How do you cover a protein surface where oily and charged side chains sit side by side? This site on an AsnC family protein from Actinomycetes mixes tryptophans, leucines and alanines with arginines and acidic residues, mostly along helices. A binder has to shield the nonpolar parts from water while leaving each charge either a partner or a way out to solvent.

The target sequence is: MGSRSRWQDGRRAWQRLNGWHQRDPAASPGHPDTGEAALRALEDIHFVRALLDTAELNAVATARRENRSWAEIATALHLSKQAAWEKWHDLGADQAEPMTTLGEHTTR

The starting binder, a minibinder of 67 residues, is: SEEEEDEGDPSDAGLAIRMIRIVRRLRRALDRFIARPSRAIANRITSLQDRLEATLRAIFRKIAASQ

A model of the two together, with the target as the first chain:
């Protein structure tokens, strides 16, 4: 069960992104690394957003299992009820993306 | 000692709603950081991640206790 969780990957991606912001680009006056650092930051941004989507999916799925209405869920999301329903109504198909797998490797 | 100010109640539904709110705040803070990076926003993102983890752990503890 000690597999690395997607949660830990998202925290590490955030730490890298935060570290990139705090670096002084002028400390390397050559400028050749600035473009690569920016590309890595974009990848980490995407990774953090993907993990937030997984966390949100799990929370919405849990709320639905506990019989919370789309209106209540939409209020928590700060979305209209229709927007929340459109985003999550096929939840059963993607509900199986656990943030912490129970000893499984999630490959696409 | 004292607690549950923001915890609300220990129900699974209450914790799920709380987690949705934290994720929404995290998403908004991340968008702001991407548009205009700053140390203040970075500190808020780190704090929100800590809160999200604490909420997630509370959910797992309840699931285990209900077994």
């Amino acid at each position: 069960m000690g597999s690395r969780s997607r949660w830990q990957d998202g925290r590490r991606a955030w730490q890298r992104l935060n570290g990139w912001h705090q670096r002084d680009p002028a400390a390397s006056p050559g400028h050749p690394d600035t473009g690569e650092a920016a590309l890595r930051a974009l990848e980490d941004i995407h990774f953090v957003r993907a993990l937030l989507d997984t966390a949100e999916l799990n929370a919405v799925a849990t709320a639905r299992r506990e019989n919370r209405s789309w209106a209540e869920i939409a209020t928590a999301l700060h979305l209209s009820k229709q927007a929340a329903w459109e985003k999550w109504h096929d939840l059963g198909a993607d509900q199986a993306e656990p943030m912490t797998t129970l000893g499984e490797h999630t490959t696409r | 000692s004292e607690e549950e100010e923001d915890e609300g109640d220990p129900s699974d539904a209450g914790l799920a709603i709380r987690m949705i709110r934290i994720v929404r705040r995290l998403r908004r803070a991340l968008d702001r950081f991407i548009a205009r990076p700053s140390r203040a926003i970075a500190n808020r993102i780190t704090s929100l991640q800590d809160r999200l983890e604490a909420t997630l752990r509370a959910i797992f503890r309840k699931i285990a206790a209900s077994q």

The binder brings two helices to the site. The first runs along the target's stretch from I45 to H78 and reaches W14, L17 and H21 at its far end, while the second faces the target's W7, R11 and W14. Each design below edits the incumbent, meaning the best design so far, and is compared with it. All structures and effects on binding come from a prediction model, so they are plausible estimates and not measurements.

The first design makes the edit L56N, and predicted binding is greatly improved. The leucine, on the binder's second helix, lies against the target's M99, whereas the asparagine rests on the target's W7. Elsewhere, binder M19 also reaches W7, binder I17 meets target I73, and binder D50 forms a salt bridge with target R11. These scattered gains suggest that the whole binder seats a little differently. This design becomes the incumbent.

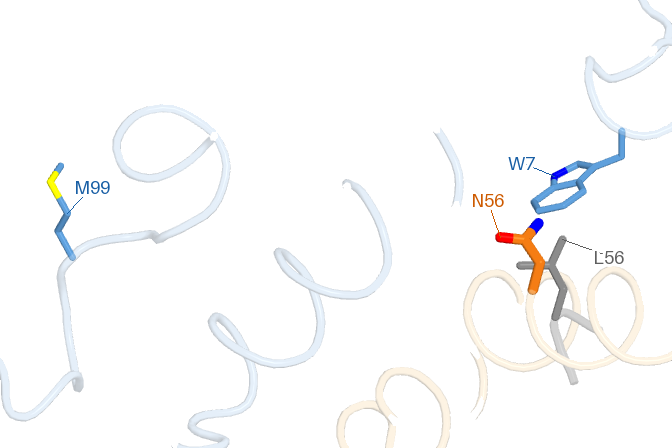
L56N beside the target's W7 and M99, with the old side chain in gray, the new one in orange and target residues in blue. Dashes in these pictures mark polar contacts in a single prediction; some don't hold up in repeat predictions, and the text doesn't count them.

With T46I, predicted binding is reduced. The threonine makes a hydrogen bond to the target's W14. Isoleucine is similarly branched but has no hydroxyl, and it only grazes target W14 and N18. Other contacts shift too, and the salt bridge from binder D50 disappears. The missing hydrogen bond is a likely cause, and the threonine stays.

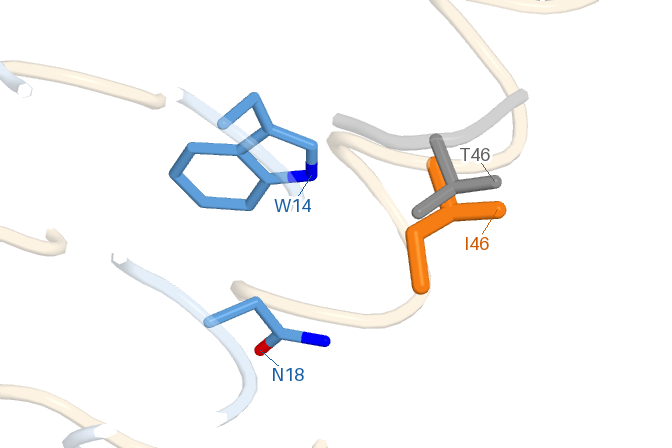
T46I with the target's W14 and N18.

A13M leaves predicted binding essentially unchanged. The alanine sits against the target's E66 and R68, and the longer methionine only brushes the same pair. The extra length apparently finds nothing to fill between these charged side chains, so the incumbent stands.

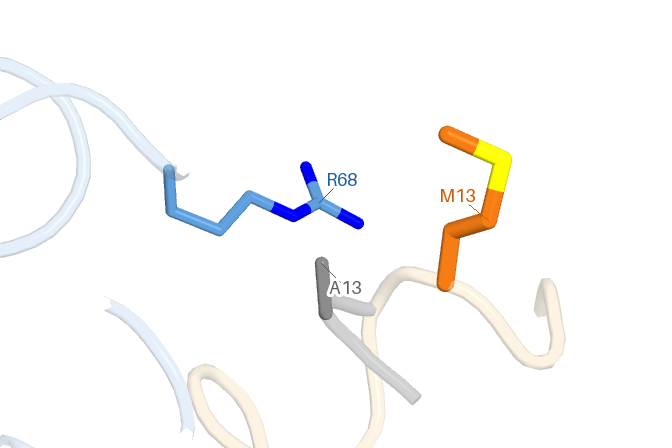
A13M near target R68, with the old binder laid onto the new pose.

Next door, D12H also makes no real difference to predicted binding. The aspartate puts a negative charge close to the target's E66, and histidine replaces that pairing with a hydrogen bond. This looks like better chemistry, and the contacts do not explain why it earns nothing. The edit is set aside.

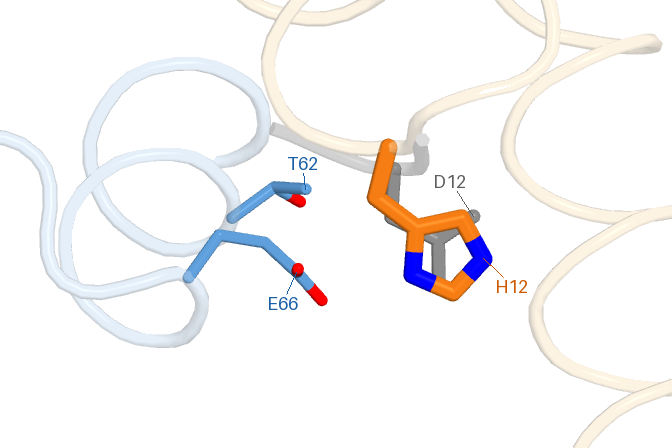
D12H alongside target T62 and E66.

The pair D12L+F60R improves predicted binding. Leucine removes the like charge beside the target's E66 and lies against both that residue and target T62. At binder position 60, the phenylalanine has no consistent partner, and the arginine just skims target R4. Better packing at position 12 could be responsible, as could a more water-friendly residue at 60, but their effects cannot be separated. Both edits enter the incumbent.

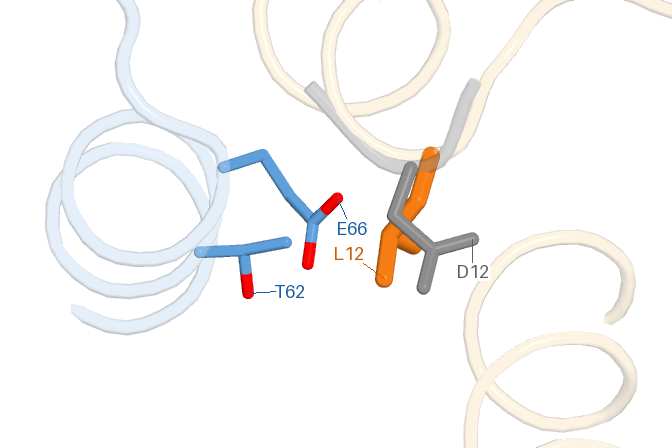
D12L with target T62 and E66.

Predicted binding improves with Q49L. The glutamine touches the target's R11 and W14, while the leucine settles on W14 alone, and binder L52 gains contact with target A55. A nonpolar side chain probably suits the broad tryptophan ring better than an amide, which gives up favorable contact with water when buried. This edit is carried forward too.

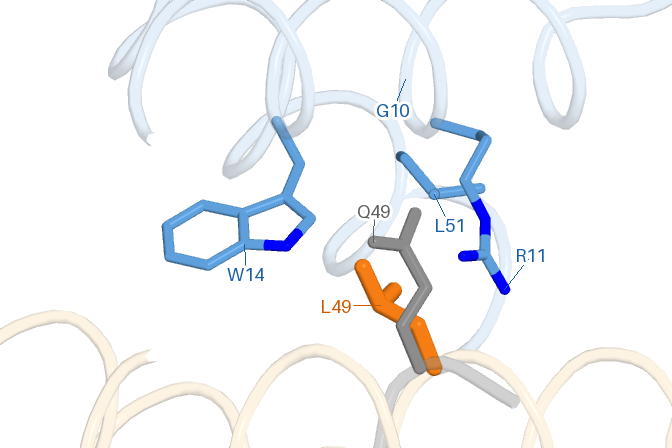
Q49L among the target's G10, R11, W14 and L51.

Back on the first helix, L30R reduces predicted binding. The leucine's contact with target V48 gives way to a positive charge near target R49. Binder D31 also loses its salt bridge to that arginine, and binder R27 comes off target L52. Charge repulsion in place of nonpolar packing is a plausible explanation, and the incumbent keeps its leucine.

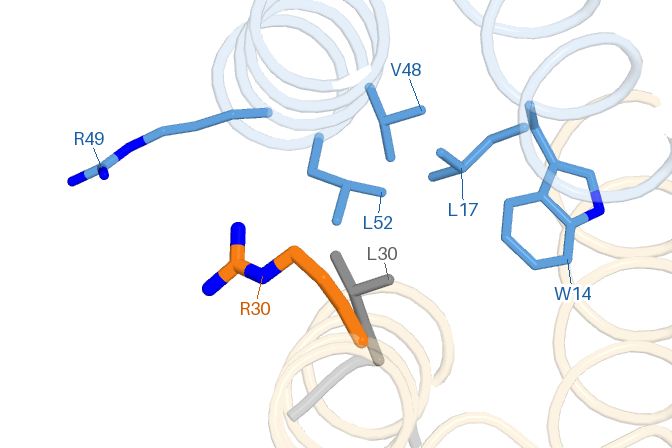
L30R amid target W14, L17, V48, R49 and L52.

For P37G+R39V, predicted binding is about the same. The proline in the binder's loop leans on target H21, which glycine hardly reaches. The arginine has only a glancing contact with target Q22, and valine has no regular partner. This edge of the interface seems to contribute little, and neither edit is kept.

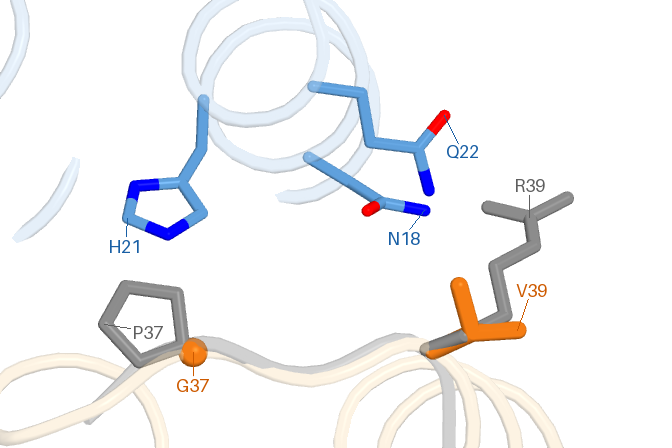
P37G+R39V near the target's N18, H21 and Q22.

N56R gives no appreciable change in predicted binding. Arginine lies against the target's W7 just as asparagine does. Two quite different polar residues thus serve equally well, and both make a contact that the original leucine does not. Asparagine remains in place.

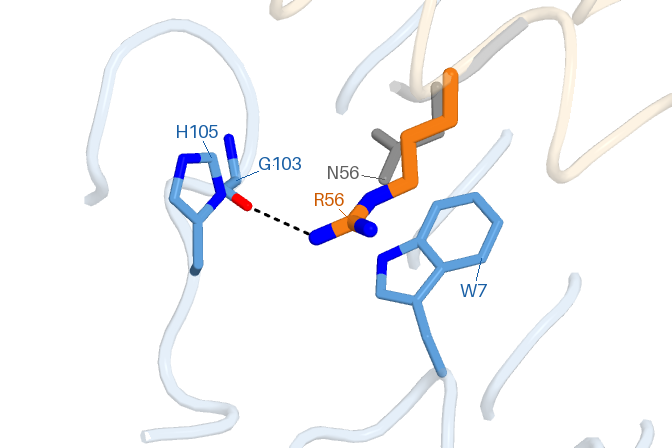
N56R with target W7, G103 and H105.

Predicted binding holds level with S11T+E53F. Binder position 11 loses a faint contact with target R68. At 53, phenylalanine trades the glutamate's salt bridge to target R11 for packing across target W7, R11 and L51, and binder D50 loses its bridge as well. The added nonpolar contact may offset the lost charge pairs. The incumbent is retained.

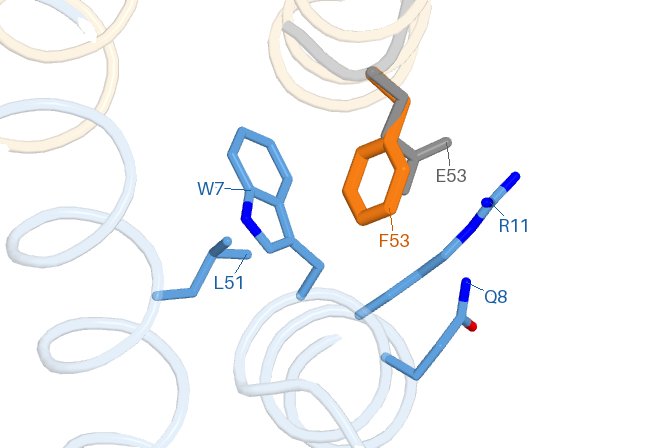
E53F among target W7, Q8, R11 and L51.

The design R24M+P37Q leaves predicted binding much as it is. Methionine gives up the arginine's hydrogen bond to target H78 but stays against that ring and adds target L77. Glutamine keeps the proline's contact with target H21 and adds a hydrogen bond to it. The edits may cancel or may each matter little, and neither is adopted.

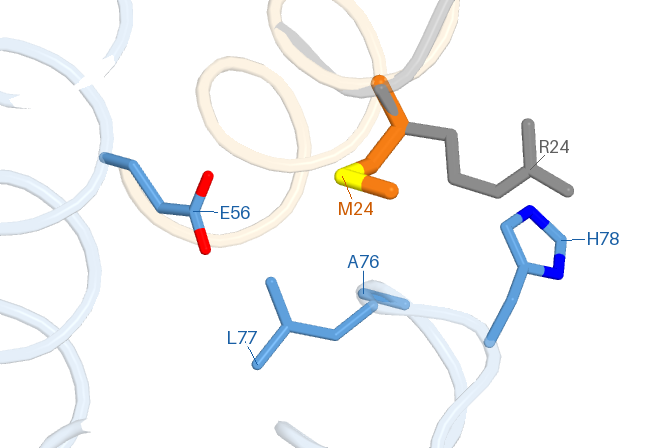
R24M beside the target's E56, A76, L77 and H78.

With R39L, predicted binding is effectively unchanged. A light touch on target Q22 becomes a light touch on target H21. Neither side chain engages the target much, which may be why the charge is dispensable. The incumbent stays.

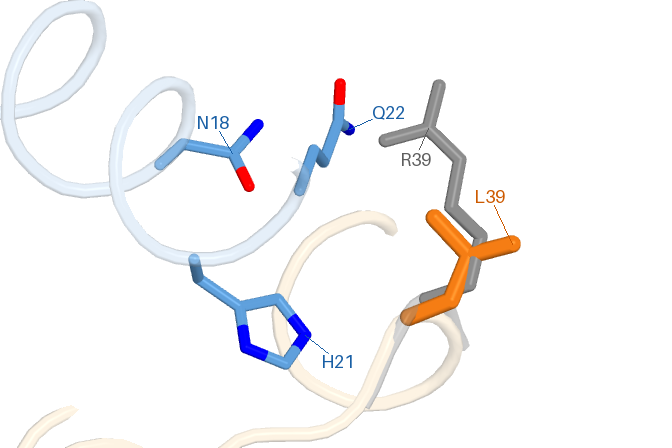
R39L with target N18, H21 and Q22.

I45R, on the binder's second helix, sharply reduces predicted binding. Arginine still lies against the target's W14, as isoleucine does, but its neighbors fare differently. Binder F33 leaves that tryptophan, binder T46 loses its hydrogen bond to it, and the salt bridge from binder D31 to target R49 breaks. New contacts elsewhere do not compensate. A long, charged side chain seems to disturb the cluster around the ring, and the edit is dropped.

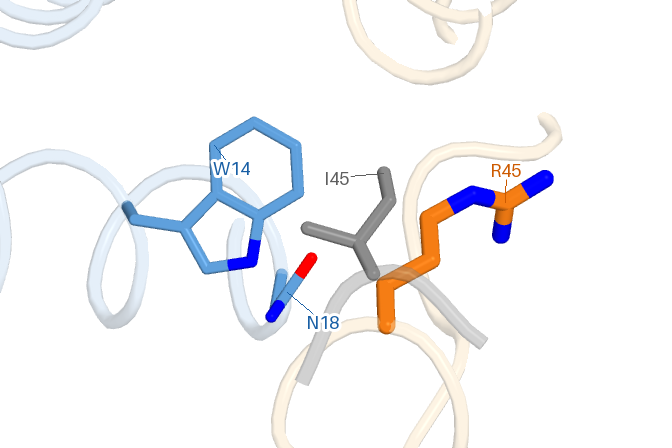
The binder's I45R edit next to target W14 and N18.

E53D has little effect on predicted binding. The shorter aspartate keeps the charge but scarcely reaches target W7 and R11, losing the glutamate's packing and salt bridge. Meanwhile, binder L49 picks up R11 through packing and a backbone hydrogen bond, which may make up the difference. Glutamate is retained.

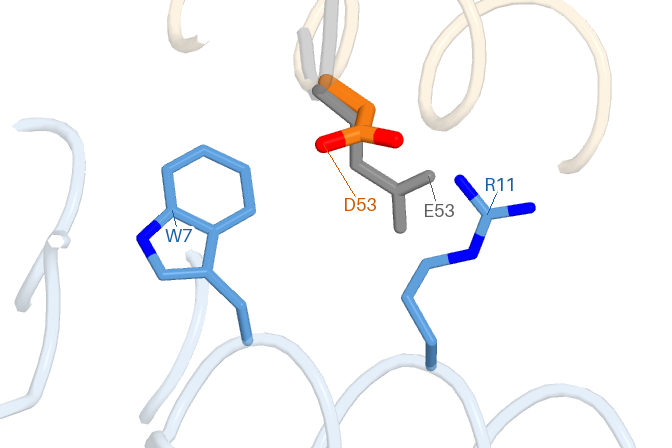
E53D with the target's W7 and R11.

After L30F, predicted binding is about where it was. Leucine touches target V48, while phenylalanine spreads across target W14, L17, I45, V48 and R49, and binder F33 loses its contact with L17. The position evidently accepts a larger nonpolar residue more readily than an arginine, but touching more of the target brings no gain. Leucine stays.

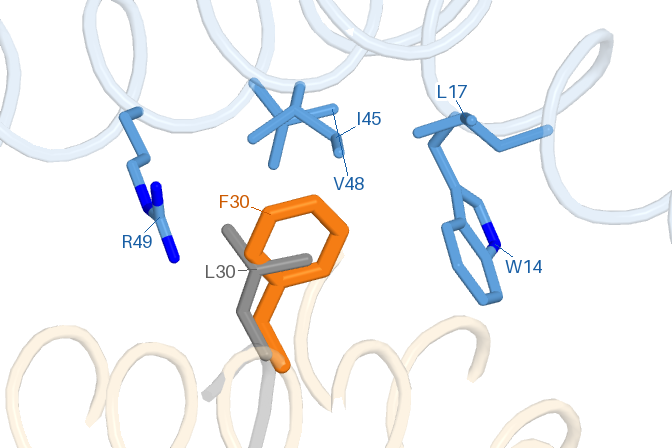
L30F surrounded by target W14, L17, I45, V48 and R49.

G14E does not noticeably move predicted binding. Neither glycine nor glutamate at this binder position makes a lasting contact with the target, so the new charge presumably sits in solvent. The edit is not taken up.

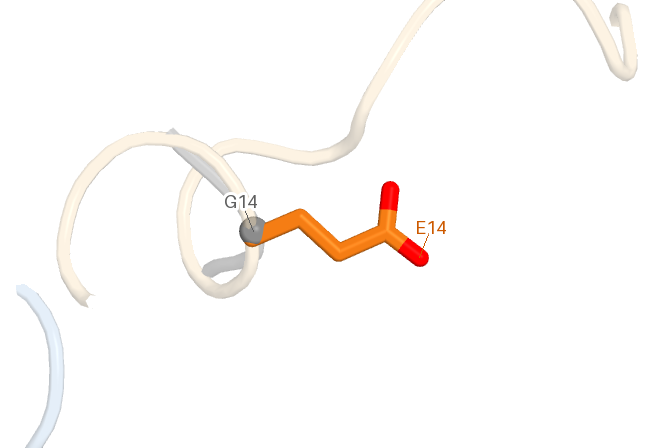
G14E on the binder, with no target residue close enough to be drawn.

Combining D31N+S38D leaves predicted binding roughly unchanged. The salt bridge to target R49 becomes a hydrogen bond, and binder position 38 loses a marginal contact with target H21. A neutral polar partner appears adequate for R49, at least in this pairing. The incumbent holds.

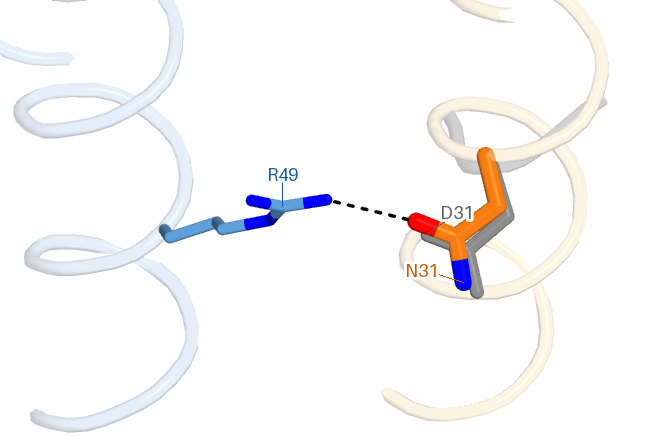
D31N and the target's R49.

With I17V, predicted binding stays about level. Isoleucine loosely borders target A63, E72, I73 and A76, and the smaller valine only grazes A76. Binder V23 also loses contact with target A55. These contacts seem to carry little weight, and isoleucine is kept.

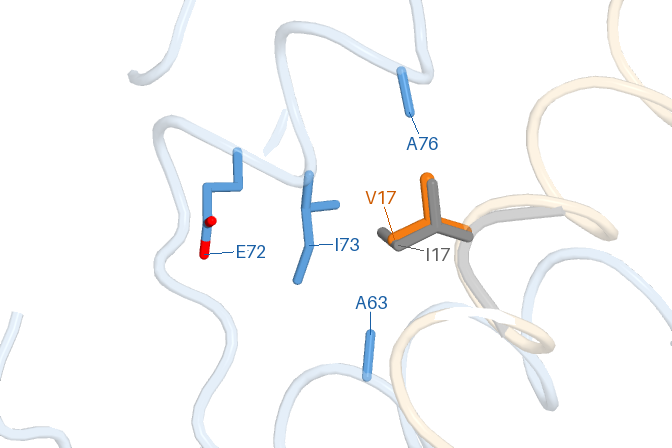
I17V near target A63, E72, I73 and A76.

A42G produces no clear change in predicted binding. Alanine rests on the target's W14, whereas glycine only skirts target W14 and N18. The methyl group appears to be a minor part of the packing around that ring, and the incumbent is left as it is.

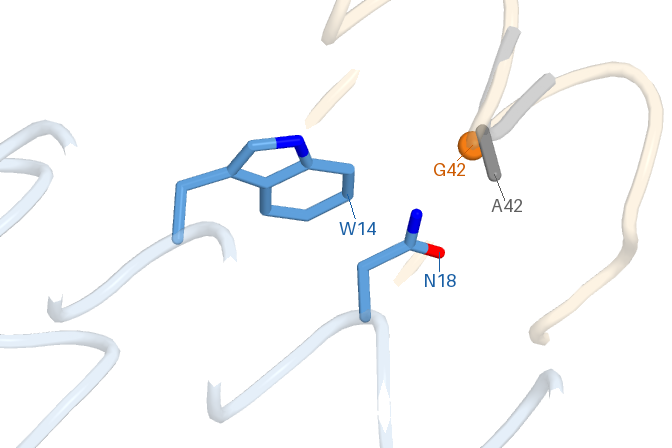
A42G beside target W14 and N18.

The best design overall carries D12L+Q49L+N56 as its changes at the main interface, plus R60 at the edge, so its full set of edits is D12L+Q49L+L56N+F60R. Its predicted binding is greatly improved over the start, and its interface is modelled with confidence.

Its sequence is: SEEEEDEGDPSLAGLAIRMIRIVRRLRRALDRFIARPSRAIANRITSLLDRLEATNRAIRRKIAASQ

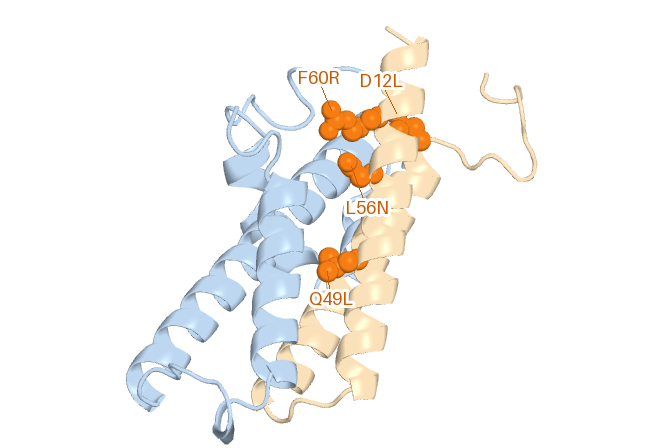
The final complex, with the target in pale blue, the binder in pale orange and the side chains that differ from the start as orange spheres.

The predictions favor a binder that surrounds the target's W14 with nonpolar side chains and one well-placed hydrogen bond. Binder F33, I45 and L49 supply the packing, and T46 supplies the hydroxyl. At binder position 56, they prefer asparagine or arginine lying against target W7 to leucine. Binder position 30 does well with leucine or phenylalanine against target V48, and leucine at 12 with arginine at 60 is favored as a pair. Along the first helix, binder A16, M19, I20, V23 and L26 cover a largely nonpolar strip of the target, and binder R27 pairs with target D53 and E56, although no edit tests these positions.

The changes to avoid, by these predictions, are arginine at binder positions 45 or 30 and isoleucine in place of the threonine at 46. The binder's residues 37 to 39 and its salt bridges at 31 and 53 tolerate the edits tried. Extra contacts alone are no promise of better predicted binding, and the safer course is to keep the cluster around target W14 intact, with positive charge away from binder position 30, where it would face target R49.